# Mutating a nanobody against a Rhizopus HMG box protein

The target is an HMG box domain-containing protein from Rhizopus.

Target sequence: MKTSTRSRSDASKIPRPMNSFMIYRLEKQREIVKECPGANHRDISKIIAKWWKEMSEEEKQSYRTKALMARHEHSQR

Starting nanobody, numbered sequentially rather than by an antibody scheme: EVQLQASGGGFVQPGGSLRLSCAASGATDNVILHGWFRQAPGKEREFVSAILVGEGDRHYYADSVKGRFTISRDNSKNTVYLQMNSLRAEDTATYYCAWLLRGSGGELVVYWGQGTQVTVSS

Co-folded model of the target and the binder:
């Protein structure tokens, strides 16, 4: 019988899964840094955020799928 | 589909200056980064300078060239420049330009120019 008061609300102790934008940003940041290793990550993030806002829902779909898979894996841990 | 032509290399004494140019042909309205790299014989290619294109340009330099090199661009000519001042023997290398573009599917593609030789010797 489980007697712990721990709940899903203790998510601060368990790393949160990345949302779709975070997955996109990490991917594109890695690609840009490969070609410009000195680039400021804050500058890169601003550019990527602009790209994300401009993307259609169709273009975003693969990242939404990745985010759903990450949430599924997180909930099973 | 983008072709890059790097030029402006040459022989110069220590302390001298050179200006490199990288001119593009083809569609360039989706460029996100203009970069300069160099490779000396027997060494790996290394980053020199870049412009990161956004709402305003951001300029980056390798520590070894800060204060001596200046990157700039002229969009009307589809050309990026590297002004190299206070040149040193260790700046001797083949210099390459590379442009990173964002494609229609969101993929990033890099195009490389031919190298141009810079030789700094007394």
């Amino acid at each position: 019988m489980k007697t712990s008061t721990r709940s899903r609300s203790d998510a601060s102790k368990i790393p949160r899964p990345m949302n779709s934008f975070m997955i996109y940003r990490l991917e594109k940041q890695r690609e840009i840094v490969k070609e410009c290793p000195g680039a400021n990550h804050r500058d890169i993030s601003k550019i990527i955020a602009k790209w994300w806002k401009e993307m259609s829902e169709e273009e975003k779909q693969s990242y939404r799928t990745k985010a759903l898979m990450a949430r599924h894996e997180h909930s099973q841990r | 589909e983008v072709q890059l032509q790097a030029s402006g290399g040459g022989f110069v004494q220590p302390g001298g200056s050179l200006r490199l140019s990288c001119a593009a042909s083809g569609a360039t309205d989706n460029v996100i980064l203009h970069g300069w790299f160099r490779q000396a014989p027997g060494k790996e290619r290394e980053f020199v300078s870049a412009i990161l294109v956004g709402e305003g340009d951001r300029h980056y330099y390798a520590d070894s060239v800060k204060g001596r090199f200046t990157i700039s661009r002229d969009n009307s000519k589809n050309t990026v420049y590297l002004q190299m001042n206070s040149l040193r023997a260790e700046d001797t290398a083949t210099y390459y330009c590379a442009w990173l573009l964002r494609g229609s599917g969101g993929e990033l593609v890099v195009y490389w120019g031919q190298g141009t030789q810079v030789t700094v010797s007394s």

Every structure and binding outcome here is predicted by computation, not measured.

## L100H

The binder's L100, in CDR3, rests against target I32. How does L100H alter the interaction?

The predicted interaction is enhanced, and this mutant becomes the running best. H100 meets target E35 instead, while binder F37 leaves it. Binder E107 gains a salt bridge to target K28, which binder L108 releases, though it also nears the target's acidic E27 and E31. The benefit may come from this rearrangement rather than from histidine itself.

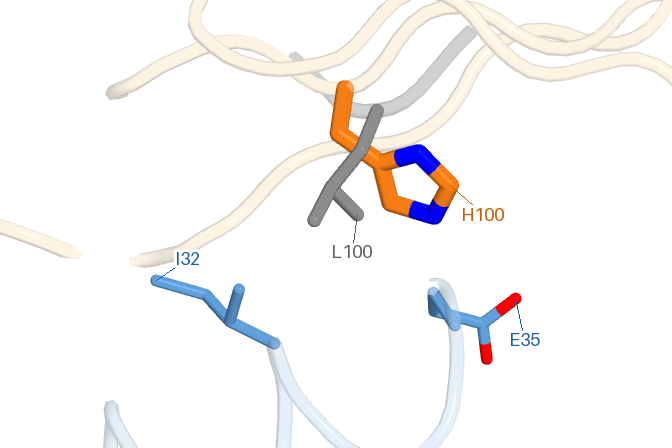
L100H beside target I32 and E35, with the old side chain gray, the new one orange and target residues blue. Only one of the repeated predictions is pictured each time, with dashes for its possible hydrogen bonds; only those that persist from model to model count as bonds in the text.

## I32V+E107R

Binder I32, in CDR1, touches target I32 and W51. In CDR3, E107 pairs with target K28 and hydrogen-bonds to Y63. Does I32V+E107R enhance binding?

No, it reduces predicted binding and is dropped. V32 reaches only target W51, and R107 merely grazes target K28, with the salt bridge and hydrogen bond gone. Either the smaller hydrophobic group or the reversed charge could contribute.

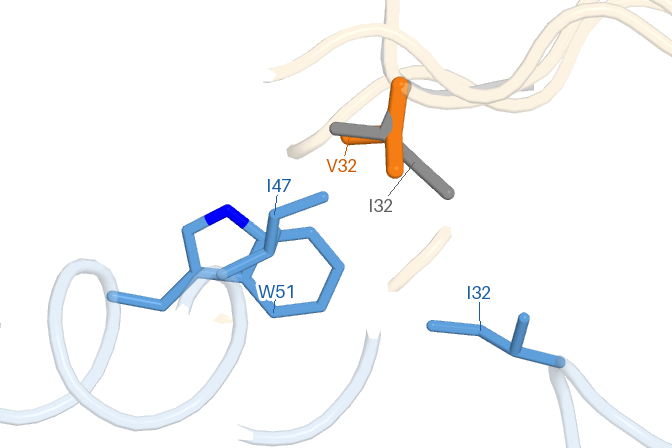
I32V with target I32, I47 and W51.

## L52V+R58S+G105Y

In the binder's CDR2, L52 lies against target D43 and I47, and R58 forms a salt bridge with that same D43. In CDR3, the G105 backbone hydrogen-bonds to target E59. What does L52V+R58S+G105Y do to recognition of the target?

Modelled recognition suffers badly, so the running best stands. V52 keeps only target I47, S58 scarcely reaches target D43, and Y105 touches target E59 without the hydrogen bond. Binder L33 also loses target E35 and C36. The broken salt bridge is a plausible cause, but the three effects cannot be separated.

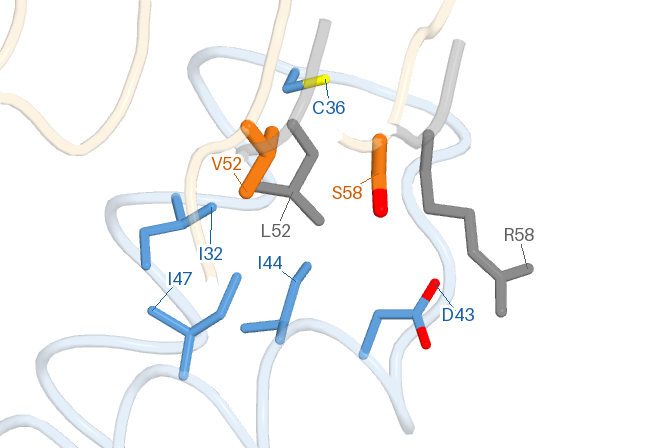
L52V+R58S with target I32, C36, D43, I44 and I47.

## R58K+G106A+L108K

Binder R58 pairs with target D43. In CDR3, the G106 backbone hydrogen-bonds to target Y24, and L108 sits against target E31 and W51. What is the verdict on R58K+G106A+L108K?

Strongly detrimental, by prediction, and it is discarded. The mutant cannot be placed reliably on the target, so its contacts are unknown. A charged lysine may be a poor substitute for leucine beside the tryptophan, though the other mutations could matter too.

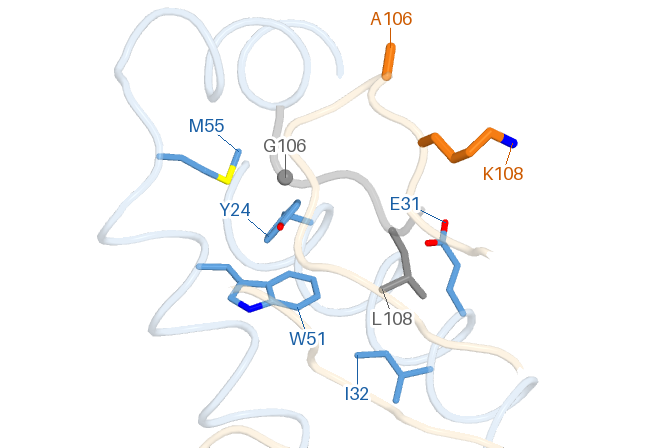
G106A+L108K laid onto the earlier design's pose, with target Y24, E31, I32, W51 and M55.

## I32V

Binder I32 spans target I32 and W51. How does I32V alone change the interaction?

The computed interaction is diminished, and isoleucine stays. V32 holds target W51 but loses target I32, while binder L33 slips off target E35 and binder L108 trades target E31 for K28. With these neighbours, valine seems too short to fill the space.

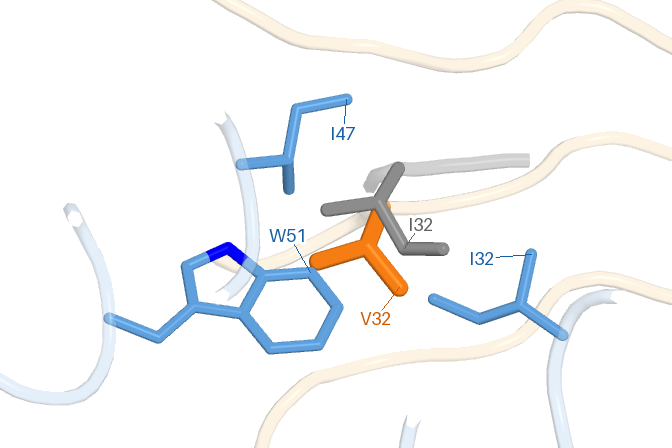
I32V beside target I32, I47 and W51.

## L108V

The binder's L108 leans on target E31 and W51. Does L108V strengthen binding?

No, predicted binding falls sharply, and leucine is retained. No dependable bound arrangement emerges. Valine is also hydrophobic, but it is shorter and branches closer to the backbone, which suggests that reach and shape matter here.

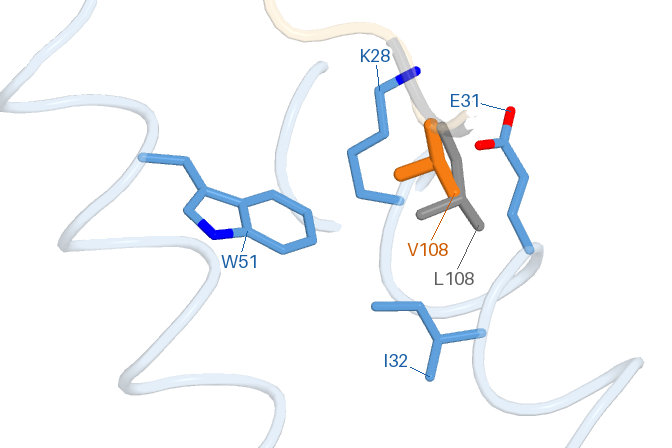
L108V with target K28, E31, I32 and W51.

## R102I+G106Y

In the binder's CDR3, R102 touches target W51 and forms a salt bridge with E54, while G106 offers only its backbone hydrogen bond to target Y24. How does R102I+G106Y affect recognition?

Predicted recognition improves, and both mutations join L100H in the running best. I102 keeps the contact with target W51. Y106 preserves the backbone bond, lies against target W51, E54, M55 and E59, and hydrogen-bonds to E54. The ring's broad contact probably outweighs losing the salt bridge and binder G105's bond to target E59, although neither mutation is tested alone.

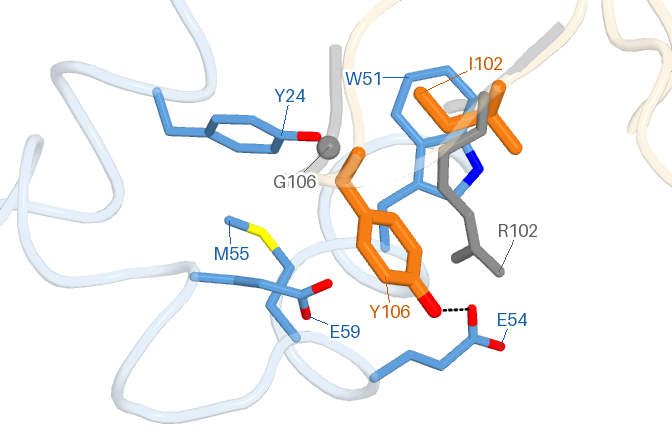
R102I+G106Y with target Y24, W51, E54, M55 and E59.

## L33V

Binder L33, in CDR1, covers target E35 and C36, where a helix gives way to a loop. What is the verdict on L33V?

Severely detrimental in the prediction, so it is set aside. V33 touches only target C36. In the binder's framework, R45 loses a salt bridge to target E35, and F47 loses target C36. In this background, shortening the side chain appears to loosen the surrounding patch.

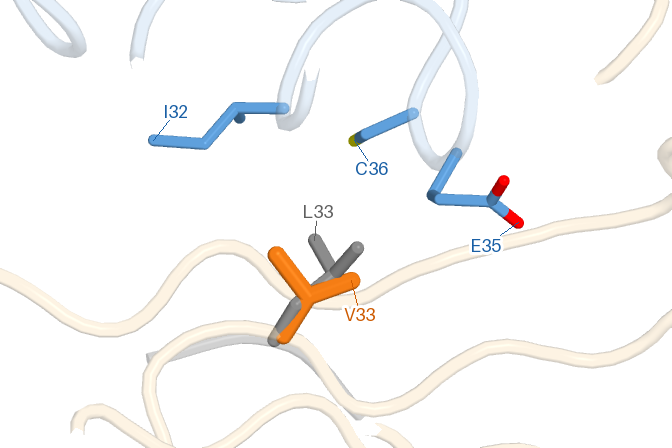
L33V with target I32, E35 and C36.

## R58T+I102R+Y106G

Binder R58 pairs with target D43, I102 touches target W51, and Y106 covers the patch around that tryptophan. How does R58T+I102R+Y106G alter the interaction?

The modelled interaction weakens, leaving the running best unchanged. R102 and G105 recover their bonds to target E54 and E59, but the tyrosine's side-chain contacts vanish, and T58 only brushes target D43. Undoing the earlier pair likely explains some of the decline; the threonine's share is unknown.

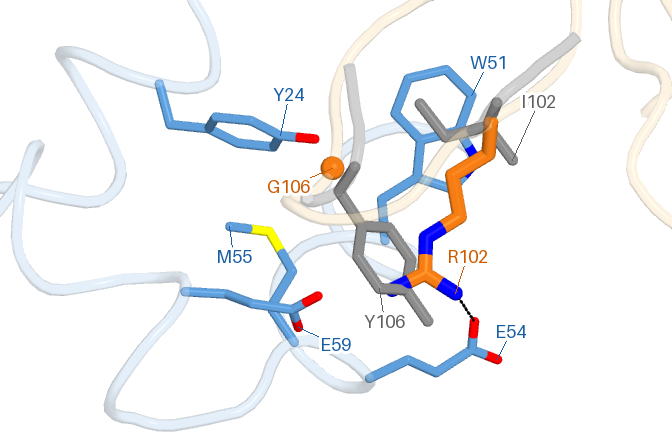
I102R+Y106G with target Y24, W51, E54, M55 and E59.

## L33I+H100W+E107L

Binder L33 touches target E35 and C36, H100 also meets that glutamate, and E107 bonds to target K28 and Y63. Does L33I+H100W+E107L enhance binding?

No, expected binding is much reduced, and none of these is kept. I33 shifts to target I32, W100 stays on target E35, and L107 makes neither polar bond. Binder L108 also loses target W51. Leucine cannot replace a carboxylate's chemistry, and the bulky tryptophan may displace its neighbours, but no single cause is isolated.

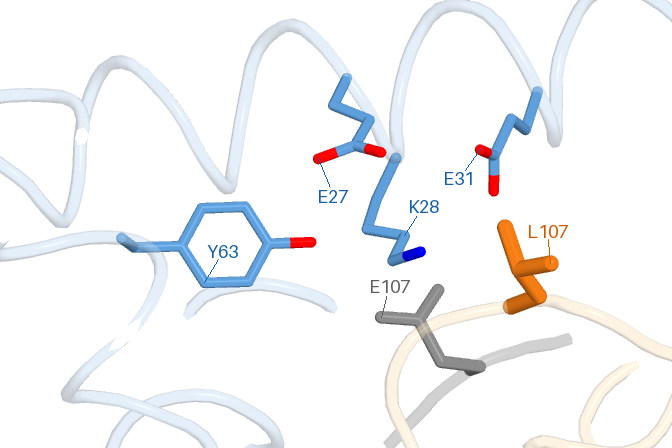
E107L with target E27, K28, E31 and Y63.

## L108F

Binder L108 still rests on target E31 and W51. What effect does L108F have on recognition?

Computed recognition suffers, so leucine remains. F108 actually touches more of the target: K28, E31, I32 and W51. The contacts do not explain the decline; perhaps a rigid ring fits this space less comfortably than leucine.

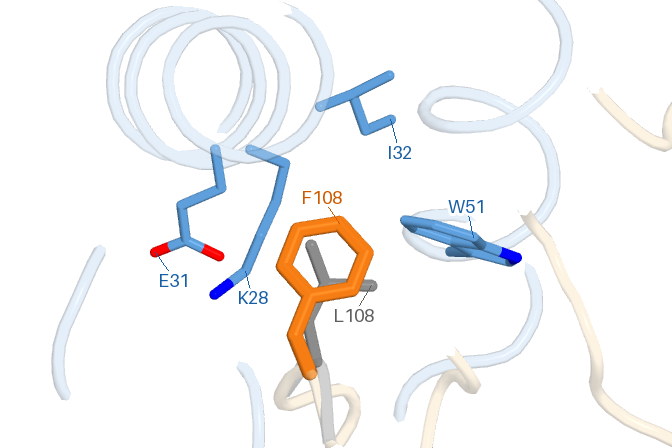
L108F with target K28, E31, I32 and W51.

## I32W+L52V+I102Y

Binder I32 contacts target I32 and W51, L52 contacts target I47, and I102 contacts target W51. What is the verdict on I32W+L52V+I102Y?

It is predicted to be highly detrimental and goes no further. The mutant has no trustworthy placement on the target. Two larger aromatic side chains might crowd target W51, but L52V could also contribute.

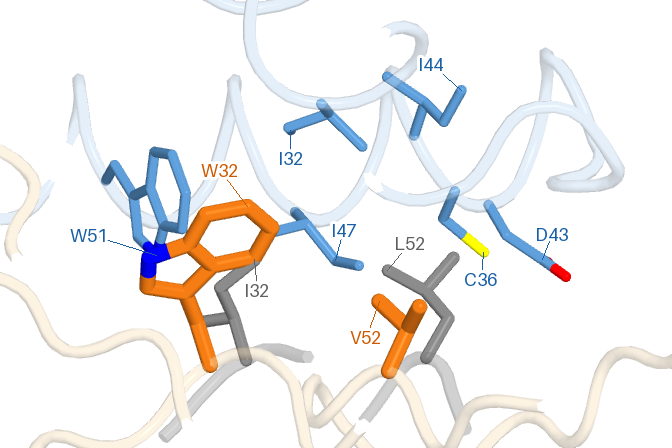
I32W+L52V with target I32, C36, D43, I44, I47 and W51.

## I32V+H100L

Binder I32 sits on target I32 and W51, and H100 on target E35. How does I32V+H100L change the interaction?

It leaves the predicted interaction about the same, and the running best holds. Here V32 reaches both target I32 and W51, while L100 returns to target I32. Valine was costly alongside H100, so leucine may help it fit, although positions 102 and 106 have also changed since then.

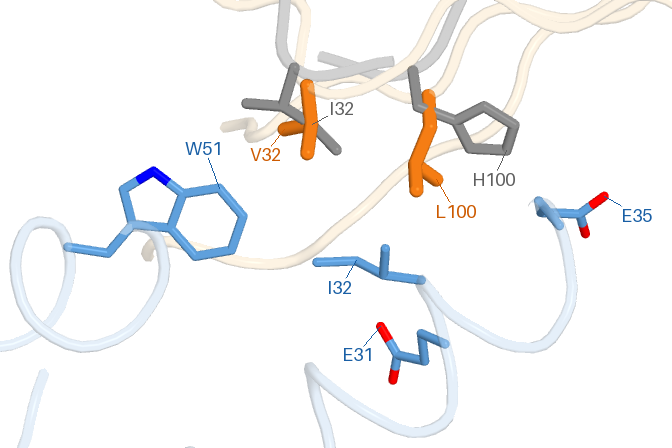
I32V+H100L with target E31, I32, E35 and W51.

## L33V+G103R

Binder L33 lies over target E35 and C36, whereas G103, in CDR3, has no lasting target contact. Does L33V+G103R improve binding?

No, modelled binding drops steeply, and the mutant is discarded. V33 loses target E35, and R103 finds no steady partner. The resemblance to L33V alone suggests that the valine accounts for much of the loss.

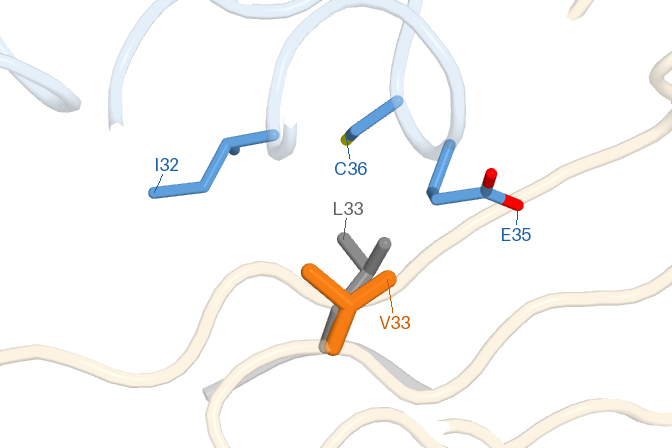
L33V beside target I32, E35 and C36.

## L33V+V53L

Binder V53, in CDR2, only skims target I47, while L33 touches target E35 and C36. How well does the L33V+V53L mutant recognise the target?

Predicted recognition is far poorer, and neither mutation is carried forward. L53 still just skims target I47, and V33 makes only glancing contact with target I32, E35 and C36. The added bulk at 53 apparently cannot make up for looser packing at 33.

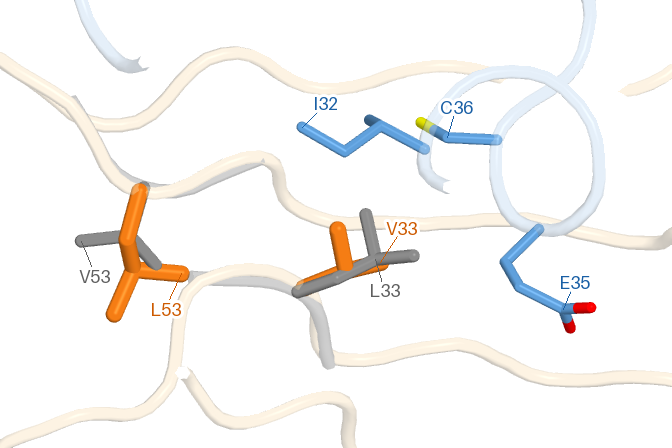
L33V+V53L with target I32, E35 and C36.

## I32V+L33V+H100L

Between them, binder I32, L33 and H100 cover target I32, E35, C36 and W51. What is the verdict on I32V+L33V+H100L?

Beneficial, by prediction, and this becomes the running best. V32 touches target I32 and W51, V33 holds both target E35 and C36, and L100 spans target I32 and E35.

Only L33V separates this mutant from the neutral I32V+H100L, so a mutation that hurts beside binder I32 and H100 helps beside V32 and L100. The three side chains probably fit as a unit. Binder R45 and F47 lose the same contacts as with L33V alone, so those losses are unlikely to explain that earlier decline by themselves.

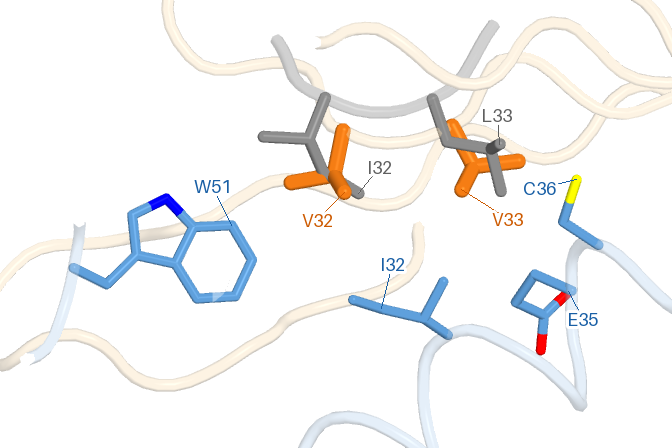
I32V+L33V with target I32, E35, C36 and W51.

## H34S

The binder's H34, in CDR1, makes no consistent contact with the target. How does H34S alter the interaction?

The computed interaction is essentially unaltered, and histidine stays. S34 has no regular partner either, which probably explains the indifference.

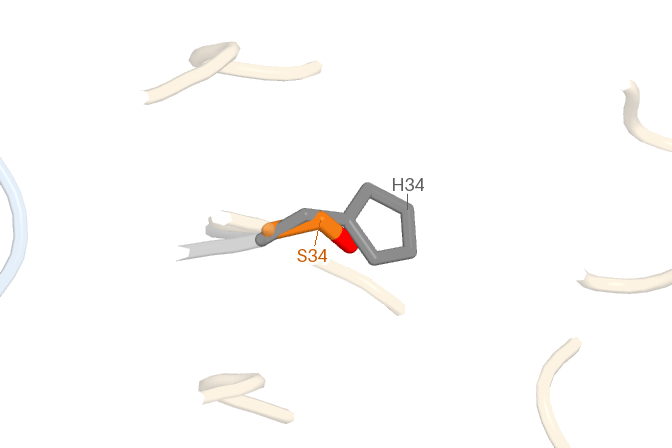
H34S, with no target residue near enough to draw.

## What this target wants from a binder

The best design overall carries I32V+L33V+R102I+G106Y, with position 100 back at its original leucine. It is predicted to bind far better than the starting nanobody, and its interface is modelled with confidence.

Final sequence: EVQLQASGGGFVQPGGSLRLSCAASGATDNVVVHGWFRQAPGKEREFVSAILVGEGDRHYYADSVKGRFTISRDNSKNTVYLQMNSLRAEDTATYYCAWLLIGSGYELVVYWGQGTQVTVSS

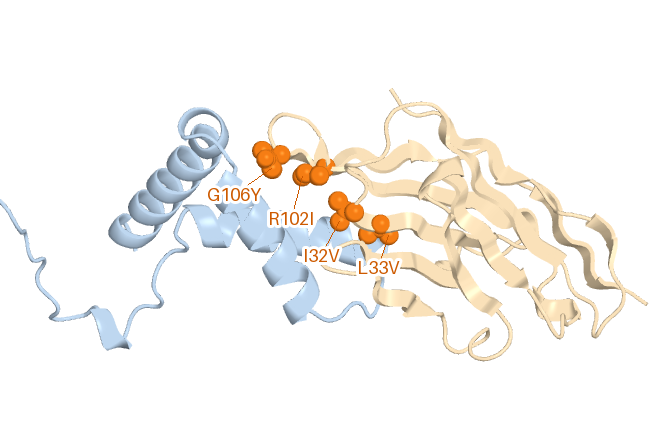
The whole final complex, with the target pale blue, the binder pale orange and the side chains of I32V+L33V+R102I+G106Y as orange spheres.

The predictions favor a closely fitted aliphatic cluster over target I32, E35, C36 and W51, best supplied here by binder V32, V33 and L100 together. Around target W51, they favor binder I102 paired with Y106, whose ring extends to target E54, M55 and E59. Leucine suits binder position 108 better than either valine or phenylalanine.

The favored designs also keep two charge pairs: binder R58 with target D43, and binder E107 with target K28, backed by a hydrogen bond to target Y63. Binder L52 covers target I47. These three binder positions change only in combined mutants, so their individual worth is inferred. In the framework, Y60 is never mutated; it lies along target C36, G38 and A39 and hydrogen-bonds to the backbone of target N40.

The predictions argue against shortening binder position 32 or 33 on its own, resizing 108, or using combinations that remove the charge pairs or put tryptophan into the aliphatic cluster. They favor choosing neighbouring side chains together, because a residue that fits poorly in one setting can be the better choice in another.